# Editing an antibody Fv against an Actinomycetes transcriptional regulator

The target is a transcriptional regulator from Actinomycetes, possibly one domain of it: MDTRFAQALHALVYISETPGTASSQALAESIGTNASHVRKLTALLKQSGLVESRQGKAGFALAKPKELITLAEVYNAVYPGKKMLHVHQDPNPECPIGQHIGAVLAAAFVGLGDQLAAVLQGQSLAGLISALYRSASSTPKGNQ

The starting Fv, numbered sequentially along each chain: VH: EVQLVQSGAEVKKPGASVKVSCKASGYNFTASYMHWVRQAPGQGLEWMGRIYPGDGVTNYAQKFQGRVTMTRDTSISTAYMELSRLRSDDTAVYYCARDPPYYWGQGTLVTVSS VL: QSVLTQPPSVSEAPRQRVTISCSGSSSNSDRYYIHWYQQLPGKAPKLLIYYNNQRAAGVSDRFSGSKSGTSASLAISGLQSEDEADYYCAAIPHRGANLVFGGGTKLTVL

This is the structural model for those sequences.
Amino acid sequence: MDTRFAQALHALVYISETPGTASSQALAESIGTNASHVRKLTALLKQSGLVESRQGKAGFALAKPKELITLAEVYNAVYPGKKMLHVHQDPNPECPIGQHIGAVLAAAFVGLGDQLAAVLQGQSLAGLISALYRSASSTPKGNQ
Amino acid sequence: EVQLVQSGAEVKKPGASVKVSCKASGYNFTASYMHWVRQAPGQGLEWMGRIYPGDGVTNYAQKFQGRVTMTRDTSISTAYMELSRLRSDDTAVYYCARDPPYYWGQGTLVTVSS
Amino acid sequence: QSVLTQPPSVSEAPRQRVTISCSGSSSNSDRYYIHWYQQLPGKAPKLLIYYNNQRAAGVSDRFSGSKSGTSASLAISGLQSEDEADYYCAAIPHRGANLVFGGGTKLTVL
Repeated sequence: MDTRFAQALHALVYISETPGTASSQALAESIGTNASHVRKLTALLKQSGLVESRQGKAGFALAKPKELITLAEVYNAVYPGKKMLHVHQDPNPECPIGQHIGAVLAAAFVGLGDQLAAVLQGQSLAGLISALYRSASSTPKGNQ
Repeated sequence: EVQLVQSGAEVKKPGASVKVSCKASGYNFTASYMHWVRQAPGQGLEWMGRIYPGDGVTNYAQKFQGRVTMTRDTSISTAYMELSRLRSDDTAVYYCARDPPYYWGQGTLVTVSS
Repeated sequence: QSVLTQPPSVSEAPRQRVTISCSGSSSNSDRYYIHWYQQLPGKAPKLLIYYNNQRAAGVSDRFSGSKSGTSASLAISGLQSEDEADYYCAAIPHRGANLVFGGGTKLTVL
């Protein structure tokens, strides 16, 4: 399972909450990846109207307030046209399990996929950021 | 470049229905809400509702609940708005607009006359 | 009922400054952002300012927006004849889906 969704959320939190310039390099350092990968992520987020380049300045800004960005929007931005759950396509037809497993899993995944989509629709970037600040405020000293 | 291209003008009789299309290009159609807004002649802008093309979930303004249906076809990046049981005060230009709304279609004039 | 009130018209001389007001209710339970749109005759609305004070791409810095509580304004400095248009505010709720437009303001440059 790739980490693209988590990296996109990390990038959006950084862009939203960090004062100063949110450049590709700054994002790459925070996420722990390279600037080329970050540029691919931010291009997808721009294509979905979630980030924008600042006028006359380096770096990125949110294209809409964090309260209005759902996790479903972020997921669909970085996985365009993908279902959340996939069935493997070429099971062994010589195996009794392989012969039938695709149909059984497809039925189970439809229900699970709908539940996952509903959960993501119900969560916002602002909610994620609030959870981040609650976690940080449980530390008694600011040693940054 | 983001573009929203709408279907052409229509003339309808009272009691009929109209379905306006909005073809999107230049962005990820499934990940951004599409709004529908209308404007009667000489009047202001009126929000009708929105659709999330990723899952087809809609939110309608209460005034239009029960008469409007918003749909999409993701294979052709096209959103649709259907308004039923038309009456003369539904005569307006109908716009599609991509969230928040930022980009707008050119508008579709729907004339309802007896 | 959420209502955004705009003056029906404003006018001002070329090169001067004008403000267009947009007033909502004073209830804190209905927090919202304000967008501003320009509409030239026969054209679709054009976004000028979104989320209270962010200028849309390609919009001149002669246009600025502000919001304090339920009171918002669009300011246009250095007025030009091309600024004659209808201007709409829109309320974008912090929660929920319902978008509300003001009644519009016709700007005349004398």

All structures and binding effects here are computed predictions, not experimental measurements.

Step 1. Q: What does changing VL isoleucine 92 to threonine do? A: It is predicted to improve binding, and the variant becomes the reference for further edits. In CDR-L3, isoleucine only grazes the target's Leu68, whereas threonine rests against it. The smaller branched side chain may simply fit better beside that leucine.

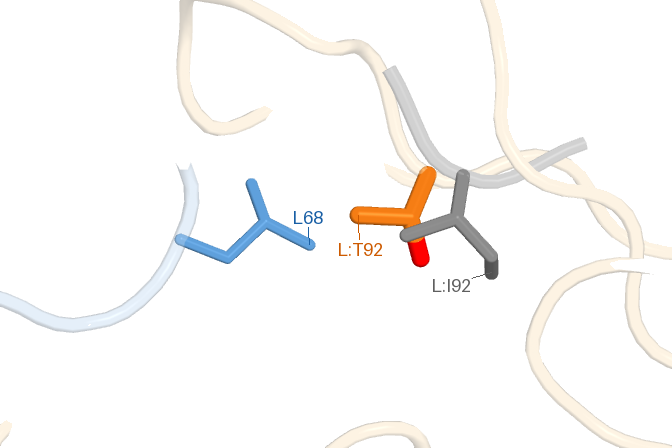
VL isoleucine 92 (gray) to threonine (orange), with the target's Leu68 (blue). Here and below, any dashes link polar atoms that lie close in one sampled model; the text follows the consensus of the predictions, so the two can differ.

Step 2. Q: What about VH glycine 26 to lysine, VH threonine 30 to aspartate and VL tyrosine 51 to threonine? A: Together they are predicted to impair binding severely, so the reference stands. The original CDR-H1 residues only brush the target's Gln47 and Asn76, while VL Tyr51 in CDR-L2 lies against target Lys64, Pro65 and Leu68. Losing that ring is a plausible cause, but the variant cannot be placed reliably and no edit is isolated.

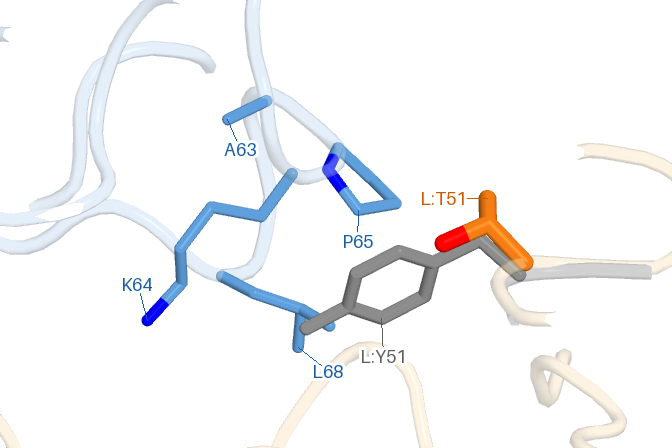
VL tyrosine 51 to threonine, overlaid on the reference pose, with target Ala63, Lys64, Pro65 and Leu68.

Step 3. Q: How does VH tyrosine 33 to asparagine fare? A: It is predicted to diminish binding greatly and is dropped. This CDR-H1 tyrosine hydrogen-bonds to the target's Gln121, whereas the shorter asparagine only skims target Glu73. VH Ala31 gains contact with target Ser48, but in these surroundings that apparently does not make up for the tyrosine.

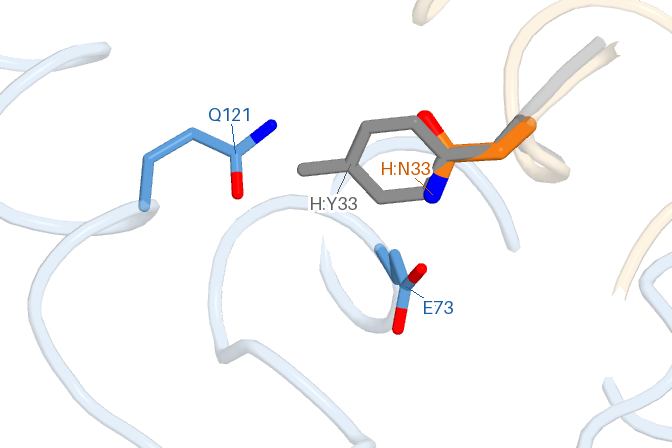
VH tyrosine 33 to asparagine, with target Glu73 and Gln121.

Step 4. Q: What follows from changing VH serine 32, VH aspartate 99 and VL tyrosine 32 all to phenylalanine? A: The set is predicted to impair binding sharply and is discarded. In the reference, VH Ser32 hydrogen-bonds to the backbone of target Ser48, VH Asp99 in CDR-H3 forms a salt bridge with target Lys64, and VL Tyr32 makes no lasting contact. Phenylalanine's side chain can supply neither polar interaction, a possible explanation, though no dependable complex emerges to check it.

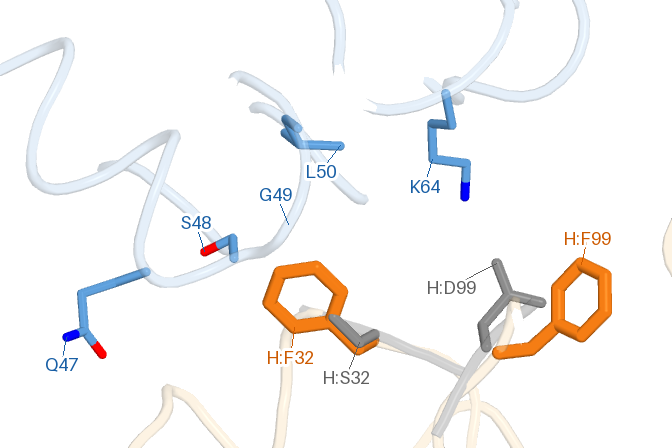
VH serine 32 and aspartate 99 to phenylalanine, overlaid on the reference pose, with target Gln47, Ser48, Gly49, Leu50 and Lys64.

Step 5. Q: What is the effect of VL tyrosine 51 to tryptophan? A: It is predicted to diminish binding, so tyrosine stays. Tryptophan still lies against the target's Lys64, Pro65 and Leu68, and adds a hydrogen bond to its Ala63 backbone. Elsewhere, VH Ala31 meets target Ser48 while VH Tyr52 loses its packing against target Gln121. The larger ring may nudge the whole Fv, but the local contacts do not explain the decline.

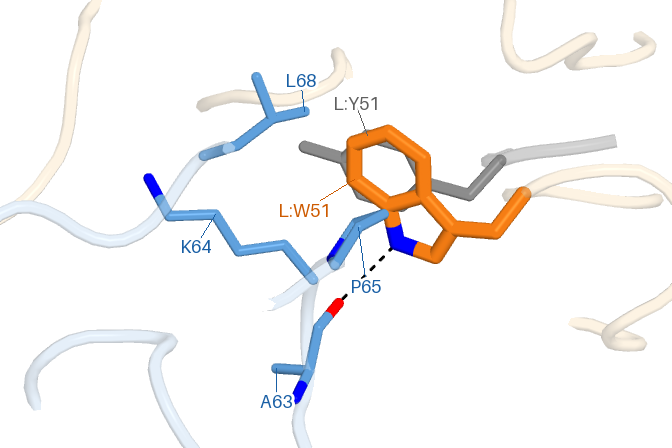
VL tyrosine 51 to tryptophan, with target Ala63, Lys64, Pro65 and Leu68.

Step 6. Q: How do VH glycine 26 to alanine, VH asparagine 28 to leucine and VL tyrosine 50 to leucine work out? A: They are predicted to impair binding greatly, and none is kept. VH Gly26 hardly meets the target, but VH Asn28 nestles against its Gln47 and Ser48, hydrogen-bonding to Ser48 and the backbones of Gln47 and Asn76. The framework residue VL Tyr50 bonds to target Glu52. Leucine side chains cannot hydrogen-bond, which may be why the variant finds no convincing placement.

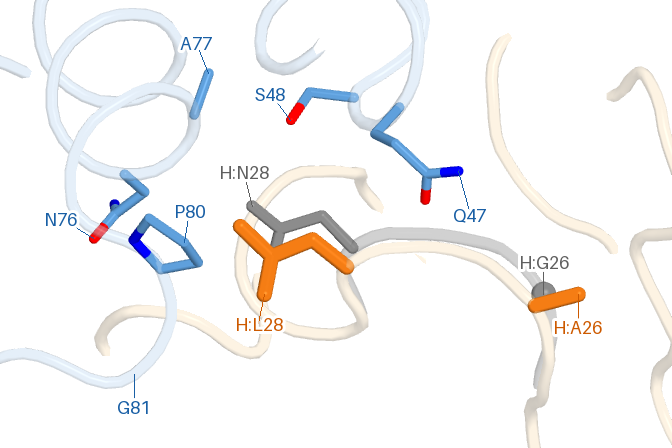
VH asparagine 28 to leucine and glycine 26 to alanine, overlaid on the reference pose, with target Gln47, Ser48, Asn76, Ala77, Pro80 and Gly81.

Step 7. Q: And VH tyrosine 33 to leucine, VH tyrosine 52 to asparagine and VL tyrosine 51 to tryptophan? A: This combination is predicted to diminish binding steeply, leaving the reference unchanged. VH Tyr52 in CDR-H2 sits against the target's Glu73 and Gln121, hydrogen-bonding to its Asn76 and the backbones of Ala72 and Glu73. Removing both VH rings probably strips away much of the contact with these helices, although the new arrangement is uncertain and the tryptophan may contribute.

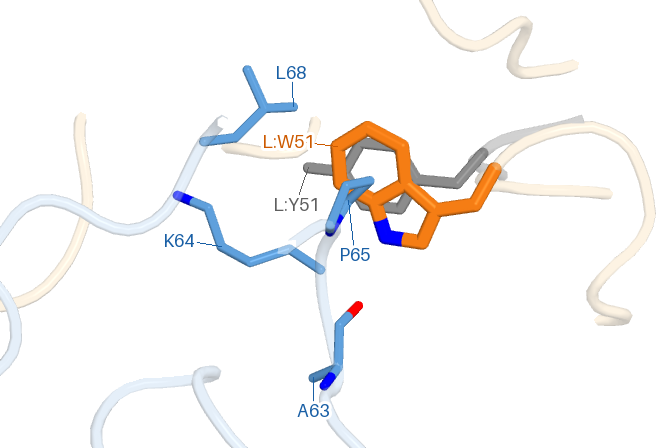
VL tyrosine 51 to tryptophan, overlaid on the reference pose, with target Ala63, Lys64, Pro65 and Leu68.

Step 8. Q: What happens with VH tyrosine 27 to alanine? A: The edit is predicted to impair binding severely and is set aside. The tyrosine only brushes the target's Gln47, yet without it the Fv cannot be positioned reliably. Contacts do not explain this. Perhaps the ring supports the shape of CDR-H1.

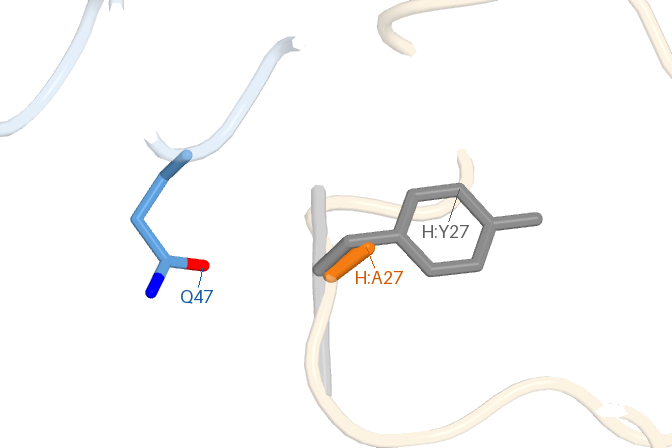
VH tyrosine 27 to alanine, overlaid on the reference pose, with target Gln47.

Step 9. Q: Where does VL tyrosine 51 to glutamate lead? A: It is predicted to diminish binding drastically, and the reference holds. Glutamate might seem a partner for the target's Lys64, but no trustworthy complex results. The surface formed by that lysine, Pro65 and Leu68 seems to prefer a tyrosine-sized ring to an opposite charge.

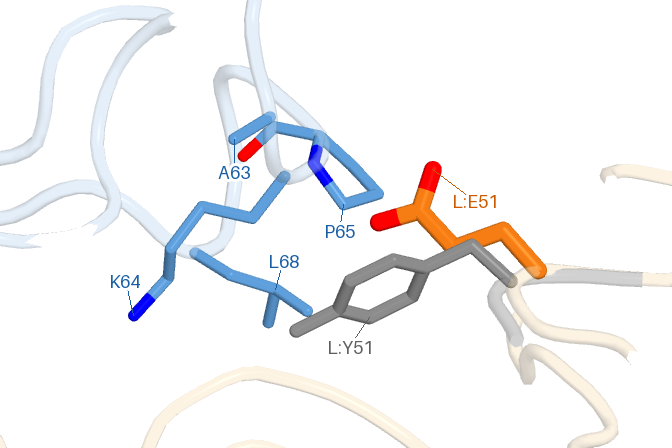
VL tyrosine 51 to glutamate, overlaid on the reference pose, with target Ala63, Lys64, Pro65 and Leu68.

Step 10. Q: What about VH tyrosine 33 to asparagine, VH tyrosine 52 to phenylalanine and VL glutamine 54 to lysine? A: The trio is predicted to boost binding and forms the new reference. In CDR-L2, lysine turns a faint touch on target Glu52 into a salt bridge and hydrogen-bonds to the target's Leu62 and Ala63 backbones, while VL Tyr50 loses its bond to that glutamate. VH Phe52 gives up tyrosine's hydrogen bonds and lies against target Ala72, Glu73 and Asn76. VH Asn33 again lacks the bond to target Gln121, but VH Ala31 and Asp55 gain packing against target Ala77 and Ala117, respectively. Charge pairing and closer packing may both help, though this step cannot separate them.

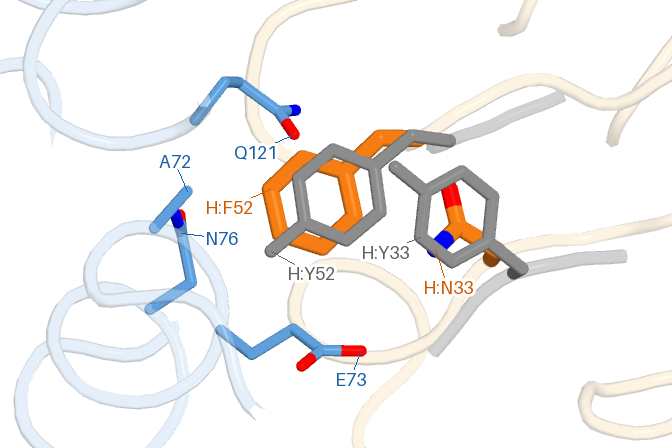
VH tyrosine 52 to phenylalanine and tyrosine 33 to asparagine, with target Ala72, Glu73, Asn76 and Gln121.

Step 11. Q: How do VH tyrosine 27 to glutamine, VH valine 57 to glutamate and VL proline 93 to phenylalanine fare? A: They are predicted to impair binding heavily and are not retained. The original residues only graze the target, yet the Fv shifts. VH Gln27 and Glu57 now skim target Gln121 and Arg134, respectively, and VL Phe93 finds no steady partner. Hydrogen bonds vanish between VH Gly26 and target Gln47, VH Ser32 and target Ser48, and VL Lys54 and target Leu62, suggesting an indirect effect through loop shape.

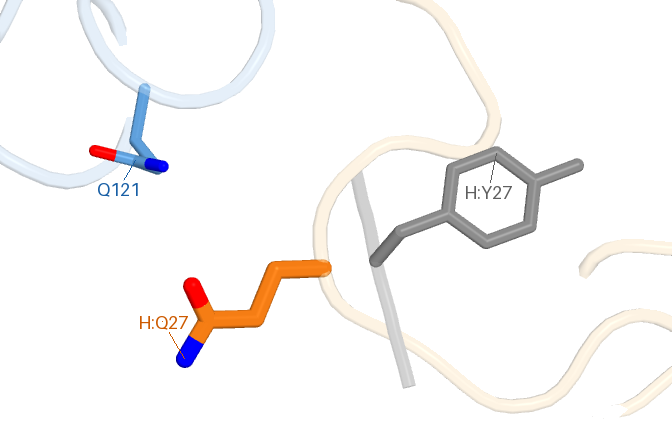
VH tyrosine 27 to glutamine, with the reference overlaid on the new pose and target Gln121 drawn.

Step 12. Q: What does VL tyrosine 33 to glutamine do? A: It is predicted to diminish binding greatly, so tyrosine remains. This CDR-L1 residue covers the target's Pro65 and Leu68 and hydrogen-bonds to its Glu67. Glutamine can also hydrogen-bond but probably cannot replace the ring's flat surface, and the variant's placement is unresolved.

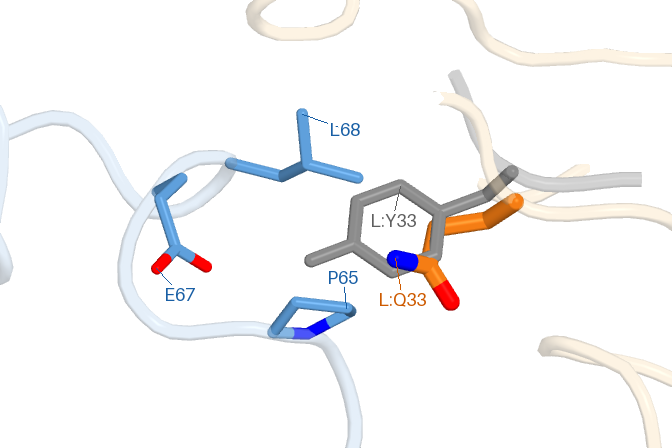
VL tyrosine 33 to glutamine, with target Pro65, Glu67 and Leu68.

Step 13. Q: What comes of returning VH phenylalanine 52 to tyrosine? A: The reversal is predicted to impair binding sharply, and phenylalanine stays. Hydrogen bonds to target Asn76 and the Ala72 backbone return, as does VL Tyr50's bond to target Glu52, and VH Asp99 no longer sits near the like-charged target Glu73. However, VH Ala31 and Asp55 lose their packing against target Ala77 and Ala117. At least alongside VH Asn33, a snug fit seems worth more than the polar gains.

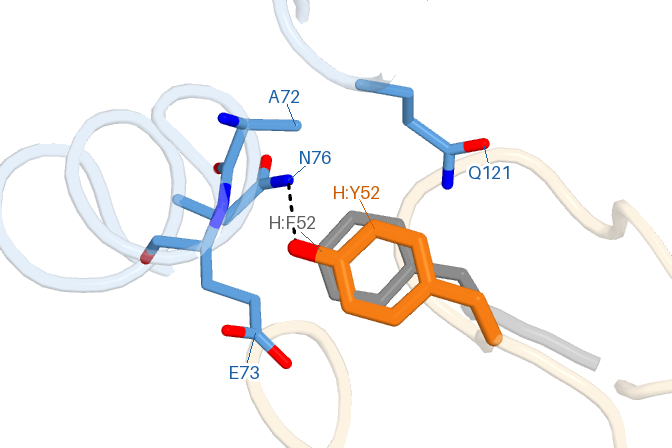
VH phenylalanine 52 to tyrosine, with target Ala72, Glu73, Asn76 and Gln121.

Step 14. Q: How does VH threonine 30 to phenylalanine turn out? A: It is predicted to improve binding and joins the reference. Threonine scarcely reaches the target's Asn76, Pro80 and Gly81, whereas phenylalanine settles onto the loop at Pro80 and Gly81. This nonpolar contact apparently outweighs the hydrogen bonds lost between VH Gly26 and target Gln47, and between VL Lys54 and target Leu62.

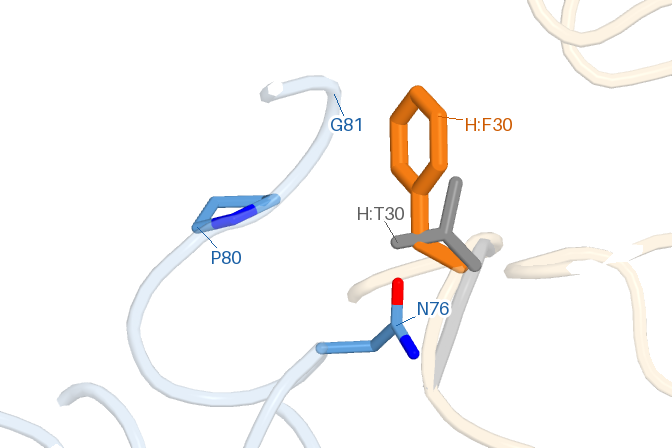
VH threonine 30 to phenylalanine, with target Asn76, Pro80 and Gly81.

The best design carries VH Phe30, Asn33 and Phe52 with VL Lys54 and Thr92, and is predicted to bind far better than the start: VH: EVQLVQSGAEVKKPGASVKVSCKASGYNFFASNMHWVRQAPGQGLEWMGRIFPGDGVTNYAQKFQGRVTMTRDTSISTAYMELSRLRSDDTAVYYCARDPPYYWGQGTLVTVSS VL: QSVLTQPPSVSEAPRQRVTISCSGSSSNSDRYYIHWYQQLPGKAPKLLIYYNNKRAAGVSDRFSGSKSGTSASLAISGLQSEDEADYYCAATPHRGANLVFGGGTKLTVL

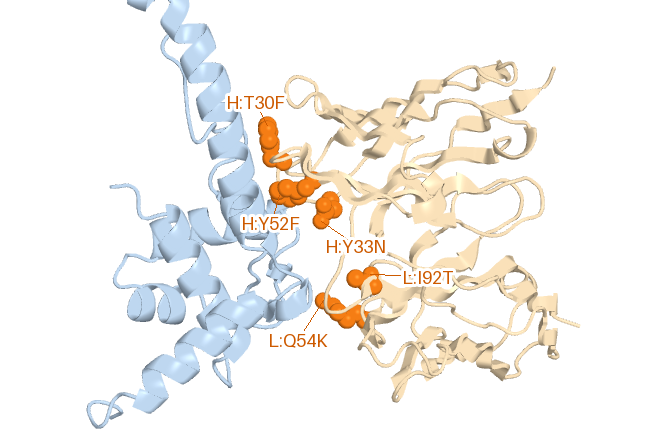
The final complex, with the target pale blue, the binder pale orange and side chains that differ from the start as orange spheres.

Against this target, the predictions favor well-fitted aromatic rings backed by polar anchors. VL Tyr33 and Tyr51 cover the target's Pro65 and Leu68, with the small VL Thr92 alongside. VH Phe52 lies on the target helix bearing Ala72, Glu73 and Asn76, and VH Phe30 on the following loop. VH Asn28 and Ser32 supply hydrogen bonds around target Ser48, while VH Asp99 and VL Lys54 pair with target Lys64 and Glu52, though none of these anchors is tested alone.

The predictions disfavor shrinking, charging or enlarging VL Tyr51, removing the ring from VL Tyr33, and combinations that make the anchors nonpolar. They also argue against pairing VH Asn33 with VH Tyr52, and against trimming VH Tyr27, however little it touches the target.